# Binder side chains at the surface of a DUF6429 protein

The target was a DUF6429 domain-containing protein from Pseudomonadota.

Target sequence: MGDPEIDVDLIDEAVLALMFLTLQREDRQLPIWRAWKSFDWAAMGRLHEKDLILDPVGKAKSVVITEEGRRRSEAAFYRLFACREESQATSEG

Starting minibinder: SMYERMKKAARKLYDLAARSGKGSKERRKALIINILLEDYEDVFEKIVEGGEKSEEEAREVFKDDPELLEIFNRALREYKRRRARQ

Computed backbone of the complex, before any changes:
Amino acid sequence: MGDPEIDVDLIDEAVLALMFLTLQREDRQLPIWRAWKSFDWAAMGRLHEKDLILDPVGKAKSVVITEEGRRRSEAAFYRLFACREESQATSEG
Amino acid sequence: SMYERMKKAARKLYDLAARSGKGSKERRKALIINILLEDYEDVFEKIVEGGEKSEEEAREVFKDDPELLEIFNRALREYKRRRARQ
Repeated sequence: MGDPEIDVDLIDEAVLALMFLTLQREDRQLPIWRAWKSFDWAAMGRLHEKDLILDPVGKAKSVVITEEGRRRSEAAFYRLFACREESQATSEG
Repeated sequence: SMYERMKKAARKLYDLAARSGKGSKERRKALIINILLEDYEDVFEKIVEGGEKSEEEAREVFKDDPELLEIFNRALREYKRRRARQ
């Protein structure tokens, strides 16, 4: 293979993290949530295989996300994109 | 198959809604019907285009789950109603 190896689990984590930004409740009472699915189809398929989203196949712009998928999307979002604490960090001056 | 994928998704949705302890059974079924019509529109289109043979093939997949069979039949009826209004 001529290109560097790609860690697809990291791709899936990044996609899941971005899906957090798009979370919407499907119903005011029932705990069914959706997230946008306009991402790499292989990643969407792997998230489905991991039971983090329901079947992403189809023309709808969003997909139902599972309870675990929603929990992990939030965790991934803050882990990847939250600003670092400045306590021991060295600033470049 | 596309029918088995839809059935699996419907079961997961029904169980997720039921786990909440909220909403009546009818509210849960109505929500799932709407989700299926949104997420599996292409499947319903292919079923209708295939006529009675395709409808029976799809029902055979749902036959062992009476609640999901009811949901499927209601969704198919609603799909046909929406299609006729276009």

All structures and binding outcomes here were computed, and none was measured experimentally.

## Helices 1 and 2 at the target's loops

The first mutant of the binder was Ala9Trp/Ser20Val/Glu38Phe. In helix 1, Ala9 grazed target Leu54 and Ser20 rested on target Pro31, while Glu38 in helix 2 lay near the like-charged target Glu26. Binding was predicted to diminish sharply. No reliable complex emerged, leaving crowding by the larger side chains as only a conjecture.

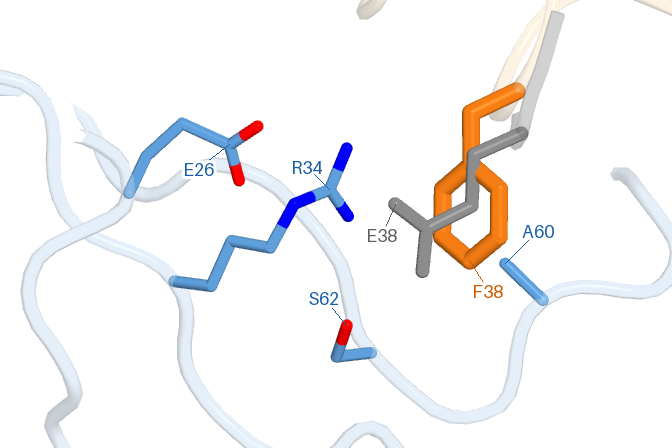
Glu38Phe near target Glu26 and Arg34, with the old side chain gray, the new one orange and target residues blue. The close-ups each come from a single predicted structure, whose polar contacts are dashed; only those that persist from model to model count as bonds in the text.

Leu13Gly/Arg27Asn/Leu31His/Glu38Asp followed. In helix 1, Leu13 packed against target Ile32, Leu54 and Val64. In helix 2, Arg27 paired with target Asp27, hydrogen-bonded to Gln29 and touched Leu30; Leu31 lay on target Asp27, Leu30 and Ile32; and Glu38 neighboured target Glu26. Affinity was expected to be greatly reduced. Placement was again uncertain, but losing two leucines plausibly stripped away hydrophobic packing.

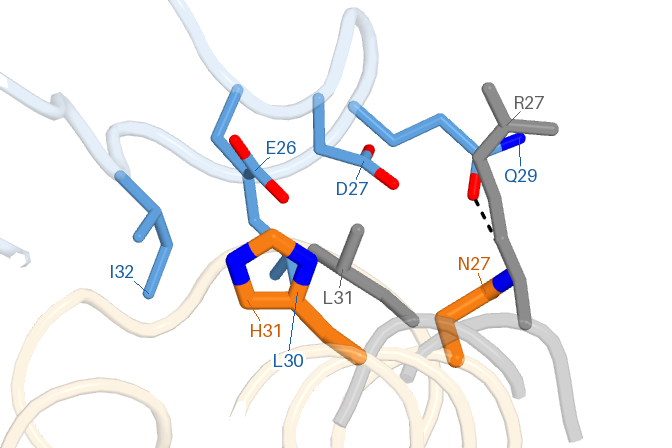
Leu31His and Arg27Asn beside target Asp27, Leu30 and Ile32.

Ala17Ile/Ser20Ala/Leu31Gly/Leu69Met altered Leu31 again, with Ala17, which skimmed target Leu30 and Ile32, Ser20 on target Pro31, and Leu69 in helix 4, off the interface. The mutant was predicted to diminish binding markedly. Ile17 reached target Ile32 and Ala20 kept its contact, but Gly31 hardly met the target, suggesting an unfilled gap.

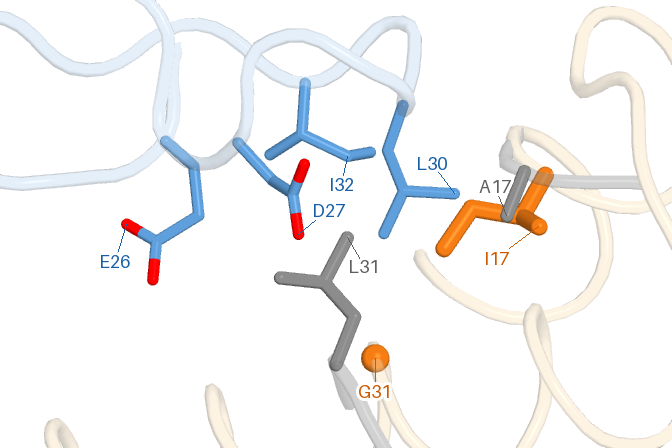
Leu31Gly and Ala17Ile near target Leu30 and Ile32.

Arg27Asp/Leu31Val/Asp39Asn changed three helix 2 residues: the two facing the target's Asp27–Leu30 loop, and Asp39, which formed a salt bridge with target Arg34. These edits were expected to reduce affinity. The binder's new Asp27 made little contact, Val31 fell short of target Ile32, and Asn39 held Arg34 by only a hydrogen bond. Weaker packing and lost charge pairs could both have contributed.

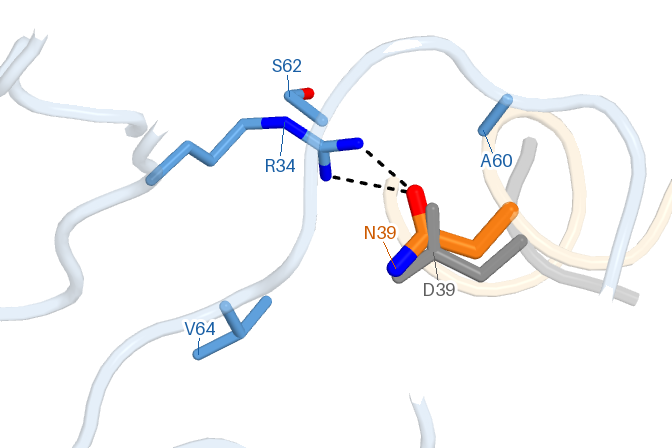
Asp39Asn beside target Arg34.

Arg5Ile/Arg19Lys/Lys22Leu/Asp42Asn replaced Arg5 and Arg19 in helix 1 and Asp42 in helix 2, which paired with target Asp55, Glu67 and Lys59, respectively. Lys22, in a loop, brushed target Gln29 and Leu30. Predicted binding diminished steeply. Leu22 settled on target Gln29, but all three salt bridges vanished. Even Lys19 scarcely reached Glu67, so arginine's length may have mattered.

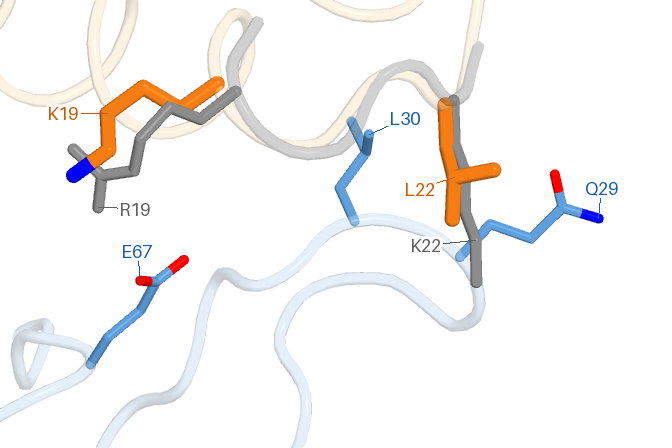
Lys22Leu and Arg19Lys with target Gln29, Leu30 and Glu67.

## Helix 2 and its neighbours

Arg27Ile/Leu31Met/Tyr40Phe revisited the pair on the target's Asp27–Leu30 loop, along with Tyr40, which packed on and hydrogen-bonded to target Asp55. Affinity was expected to stay about the same, and the starting design was kept. Ile27 still lay on target Gln29 and Leu30, Met31 preserved leucine's contacts, and Phe40 remained against Asp55. With packing retained, the polar bonds of Arg27 and Tyr40 appeared dispensable.

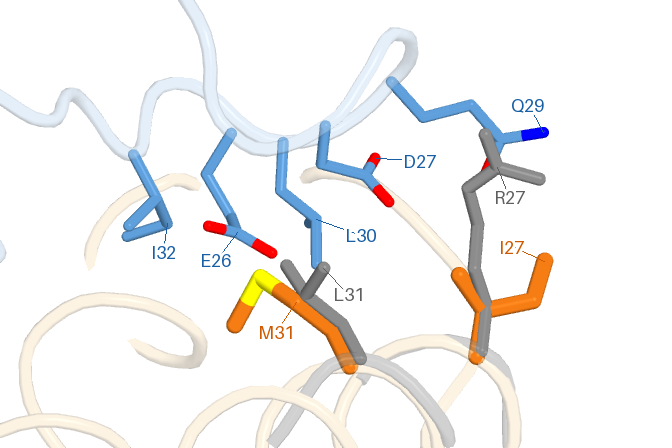
Leu31Met and Arg27Ile against target Asp27, Gln29, Leu30 and Ile32.

In Ala9Ser/Gly23Ala/Asp39Tyr/Tyr40Phe, Ala9 had been lightly touching target Leu54, and loop residue Gly23 target Gln29 and Leu30; Asp39 and Tyr40 had engaged target Arg34 and Asp55. A large reduction in affinity was expected. Ala23 packed on target Leu30, and Tyr39 spread over target Arg34, Ala60 and Ser62–Val64, adding hydrogen bonds. Phe40, however, left Asp55. The extra contacts apparently could not offset the lost salt bridge and altered fit.

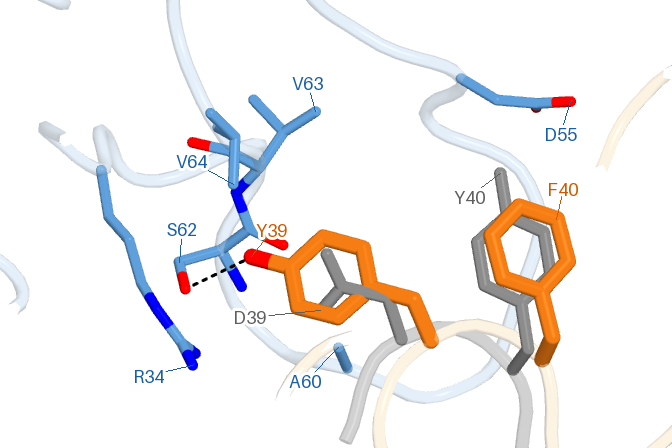
Asp39Tyr and Tyr40Phe near target Arg34, Asp55 and Ser62.

Leu16Asn/Arg19His/Arg27Lys/Leu31Glu replaced two leucines touching target Ile32 and the arginines paired with target Glu67 and Asp27. This was predicted to diminish binding severely. Lys27 kept its salt bridge, but Asn16 only grazed target Pro31 and His19 lost contact. Glu31 sat beside target Glu26 and Asp27, where repulsion probably added to the cost.

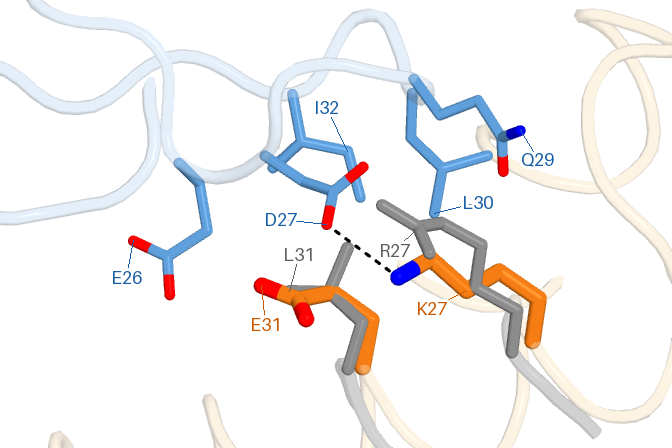
Leu31Glu and Arg27Lys near target Glu26 and Asp27.

Leu13Phe/Arg19Lys/Arg27Leu altered the leucine on target Ile32, Leu54 and Val64, plus those same two arginines. Expected affinity was much reduced. The model found no trustworthy arrangement, so a poorly fitting ring at position 13 remained just one possibility.

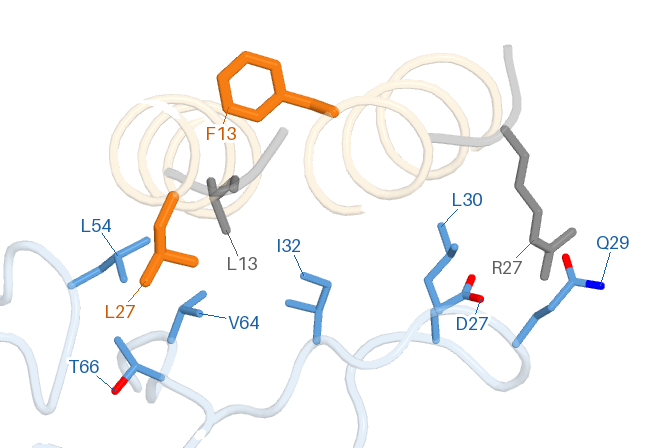
Arg27Leu and Leu13Phe, overlaid on the earlier design's pose, with target Asp27, Ile32, Leu54 and Val64.

## The surface around target Glu26

Leu16Gln/Lys22Glu/Glu38Lys changed Leu16 on target Ile32, Lys22 at the fringe of target Gln29 and Leu30, and Glu38 near target Glu26. The combination was predicted to boost binding and became the best design so far. Gln16 hydrogen-bonded to the backbone of target Pro31 and packed on Glu67, while Glu22 stayed peripheral. Lys38 touched target Ala60 and formed a salt bridge with Glu26, despite the nearby positive Arg34. Turning repulsion into attraction probably helped, as may the backbone bond.

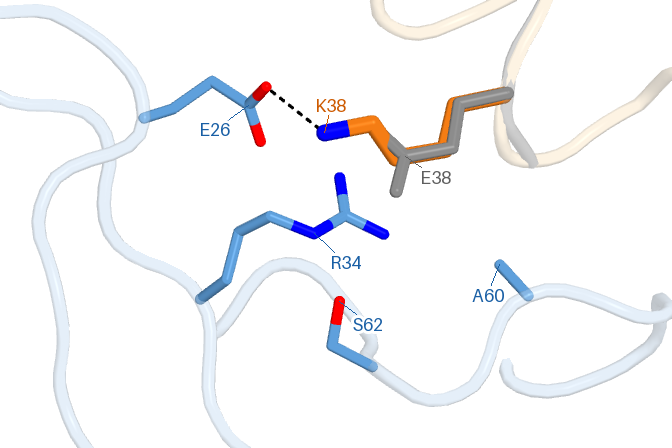
Glu38Lys among target Glu26, Arg34 and Ala60.

On that background, Arg5Gln/Arg27Gly/Leu31Glu removed the arginines paired with target Asp55 and Asp27, and the leucine on target Leu30 and Ile32. Binding was predicted to diminish drastically. No dependable complex was obtained, though an acid at position 31 again seemed ill suited to the acidic loop.

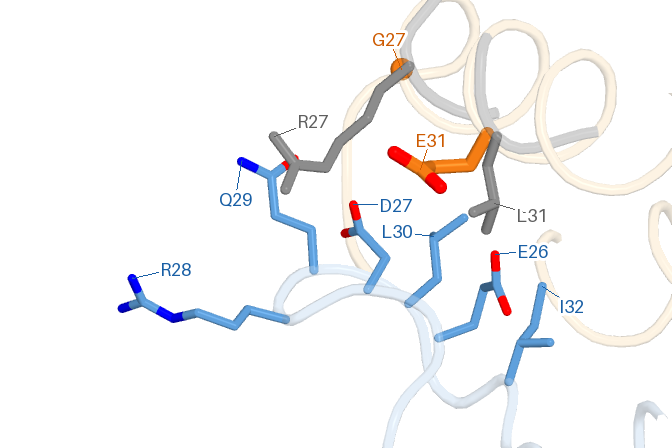
Leu31Glu and Arg27Gly by target Glu26, Asp27 and Leu30.

Ala9Thr/Lys38Arg/Tyr40Lys/Ser54Ala involved Lys38, paired with target Glu26, and Tyr40, resting on target Asp55. Neither Ala9 nor the binder's Ser54, in helix 3, made steady contact. The mutant was expected to enhance affinity, and its edits were carried forward. Arg38 kept the salt bridge and added packing on target Arg34, Lys40 paired with Asp55, Thr9 skimmed the target, and Ala54 stayed clear. The new charge pair was a plausible contributor, although no mutant isolated it.

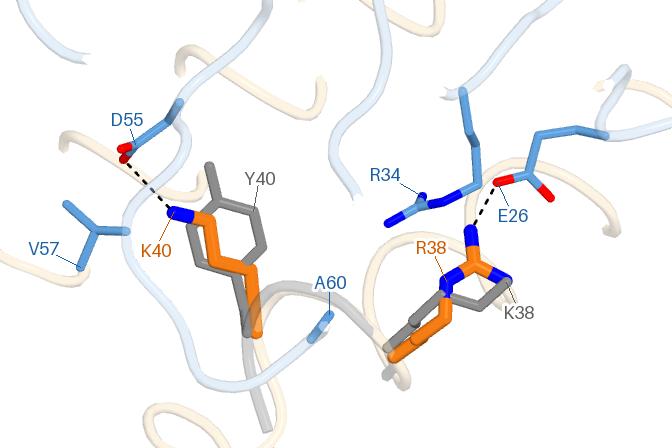
Lys38Arg and Tyr40Lys with target Glu26, Arg34 and Asp55.

Arg27Glu/Arg38Lys/Lys80Arg then changed the arginines paired with target Asp27 and Glu26, and Lys80 in helix 4, which made no steady contact. Predicted binding was essentially unchanged, so the best design so far stood. The binder's Glu27 barely met the target, while Lys38 still paired with Glu26. Position 27 thus seemed permissive, and either base appeared adequate at 38.

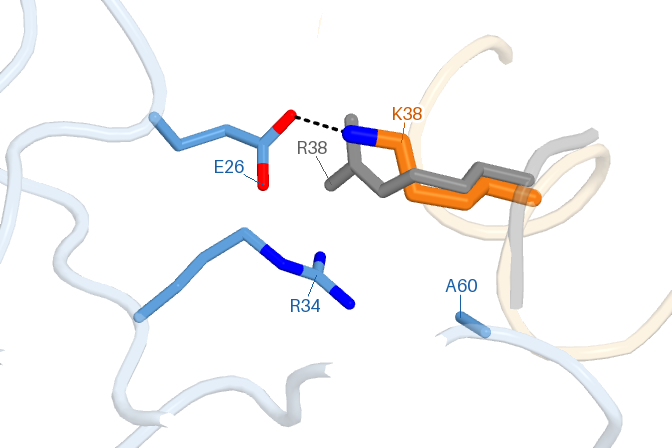
Arg38Lys near target Glu26, Arg34 and Ala60.

## Helix 1 and the acids it faces

Lys12Gln/Leu13Tyr/Arg19Asn/Arg27Leu replaced Lys12, which paired with target Asp51 and packed on Leu54, Leu13 on target Leu54 and Val64, and the arginines bound to target Glu67 and Asp27. It was expected to reduce affinity substantially. The binder shifted, none of the new residues held a steady contact, and Gln16 lost its partners. Helix 1 had probably lost too many anchors at once.

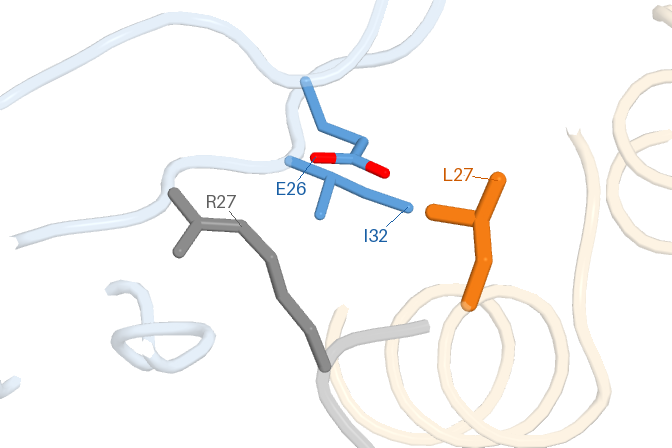
Arg27Leu, with the old binder overlaid on the new pose, near target Glu26 and Ile32.

Lys12Tyr/Glu22Leu/Ile35Ser/Arg38Ile changed the partners of target Asp51 (Lys12) and Glu26 (Arg38, and Ile35 packing from helix 2), plus the peripheral Glu22. Binding was predicted to diminish heavily. Tyr12 packed on target Leu54, Val64 and Thr66 and bonded to the Glu67 backbone, Leu22 touched target Gln29, and Ser35 hydrogen-bonded to Glu26. Ile38 only grazed target Ala60. The neutral contacts seemed poor substitutes for the two salt bridges.

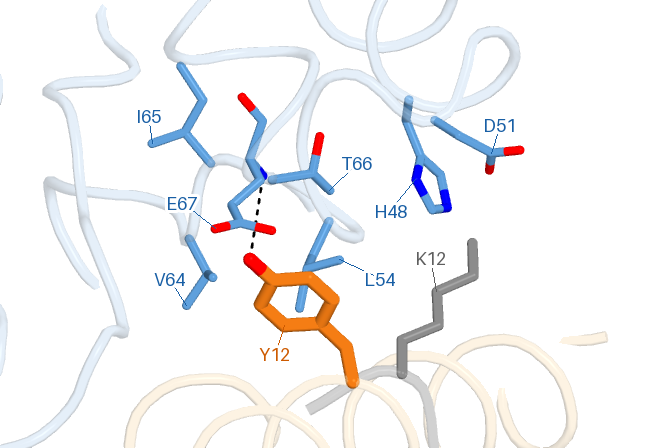
Lys12Tyr among target Asp51, Leu54, Val64, Thr66 and Glu67.

Arg5Lys/Lys12Met/Arg19Ala/Asp39Asn altered the residues paired with target Asp55, Asp51, Glu67 and Arg34, respectively. Affinity was expected to be far lower. Lys5 and Ala19 lost contact, Met12 lay on target Thr66, and Asn39 hardly touched the target. The unedited Lys40 also released Asp55, suggesting that the charge pairs had positioned the helices together.

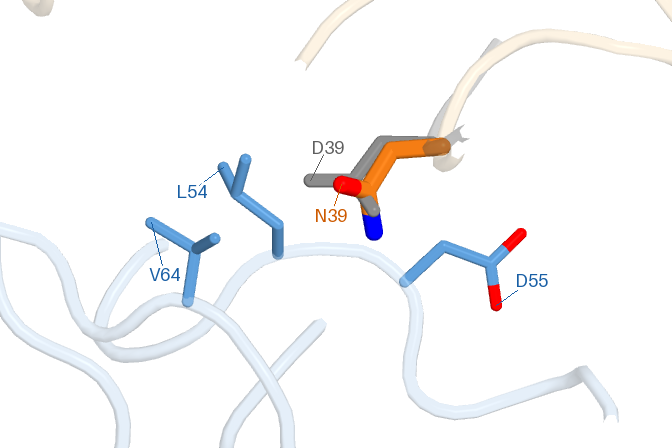
Asp39Asn, with the old binder overlaid on the new pose, near target Leu54, Asp55 and Val64.

## The interface as a whole

The best design overall carried Ala9Thr/Leu16Gln/Lys22Glu/Glu38Arg/Tyr40Lys/Ser54Ala. Its interface was confidently modelled, and it was predicted to boost binding greatly over the start.

Final sequence: SMYERMKKTARKLYDQAARSGEGSKERRKALIINILLRDKEDVFEKIVEGGEKAEEEAREVFKDDPELLEIFNRALREYKRRRARQ

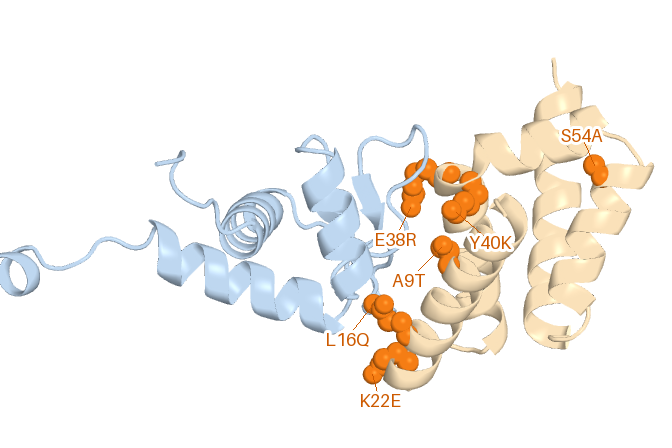
The final complex, with the target pale blue, the binder pale orange and side chains differing from the start as orange spheres.

The predictions favored hydrophobic packing surrounded by complementary charges, although edits always came in groups and individual roles were inferred. On the binder, they favored leucine at 13 against target Leu54 and Val64, and leucine or methionine at 31 against target Leu30 and Ile32. Glutamine at 16 offered a hydrogen bond to the target's Pro31 backbone.

The target's acids were best met by long basic side chains: Arg5 and Lys40 for Asp55, Lys12 for Asp51, Arg19 for Glu67, and arginine or lysine at 38 for Glu26. Binder Asp39 supplied the opposite charge for target Arg34, whereas position 27 tolerated isoleucine or glutamate. The predictions argued against acids at 31 or 38, glycine or aromatic rings at 13, small residues at 31, shortening Arg5 or Arg19, and trading the salt bridges at 12, 38 or 39 for neutral contacts.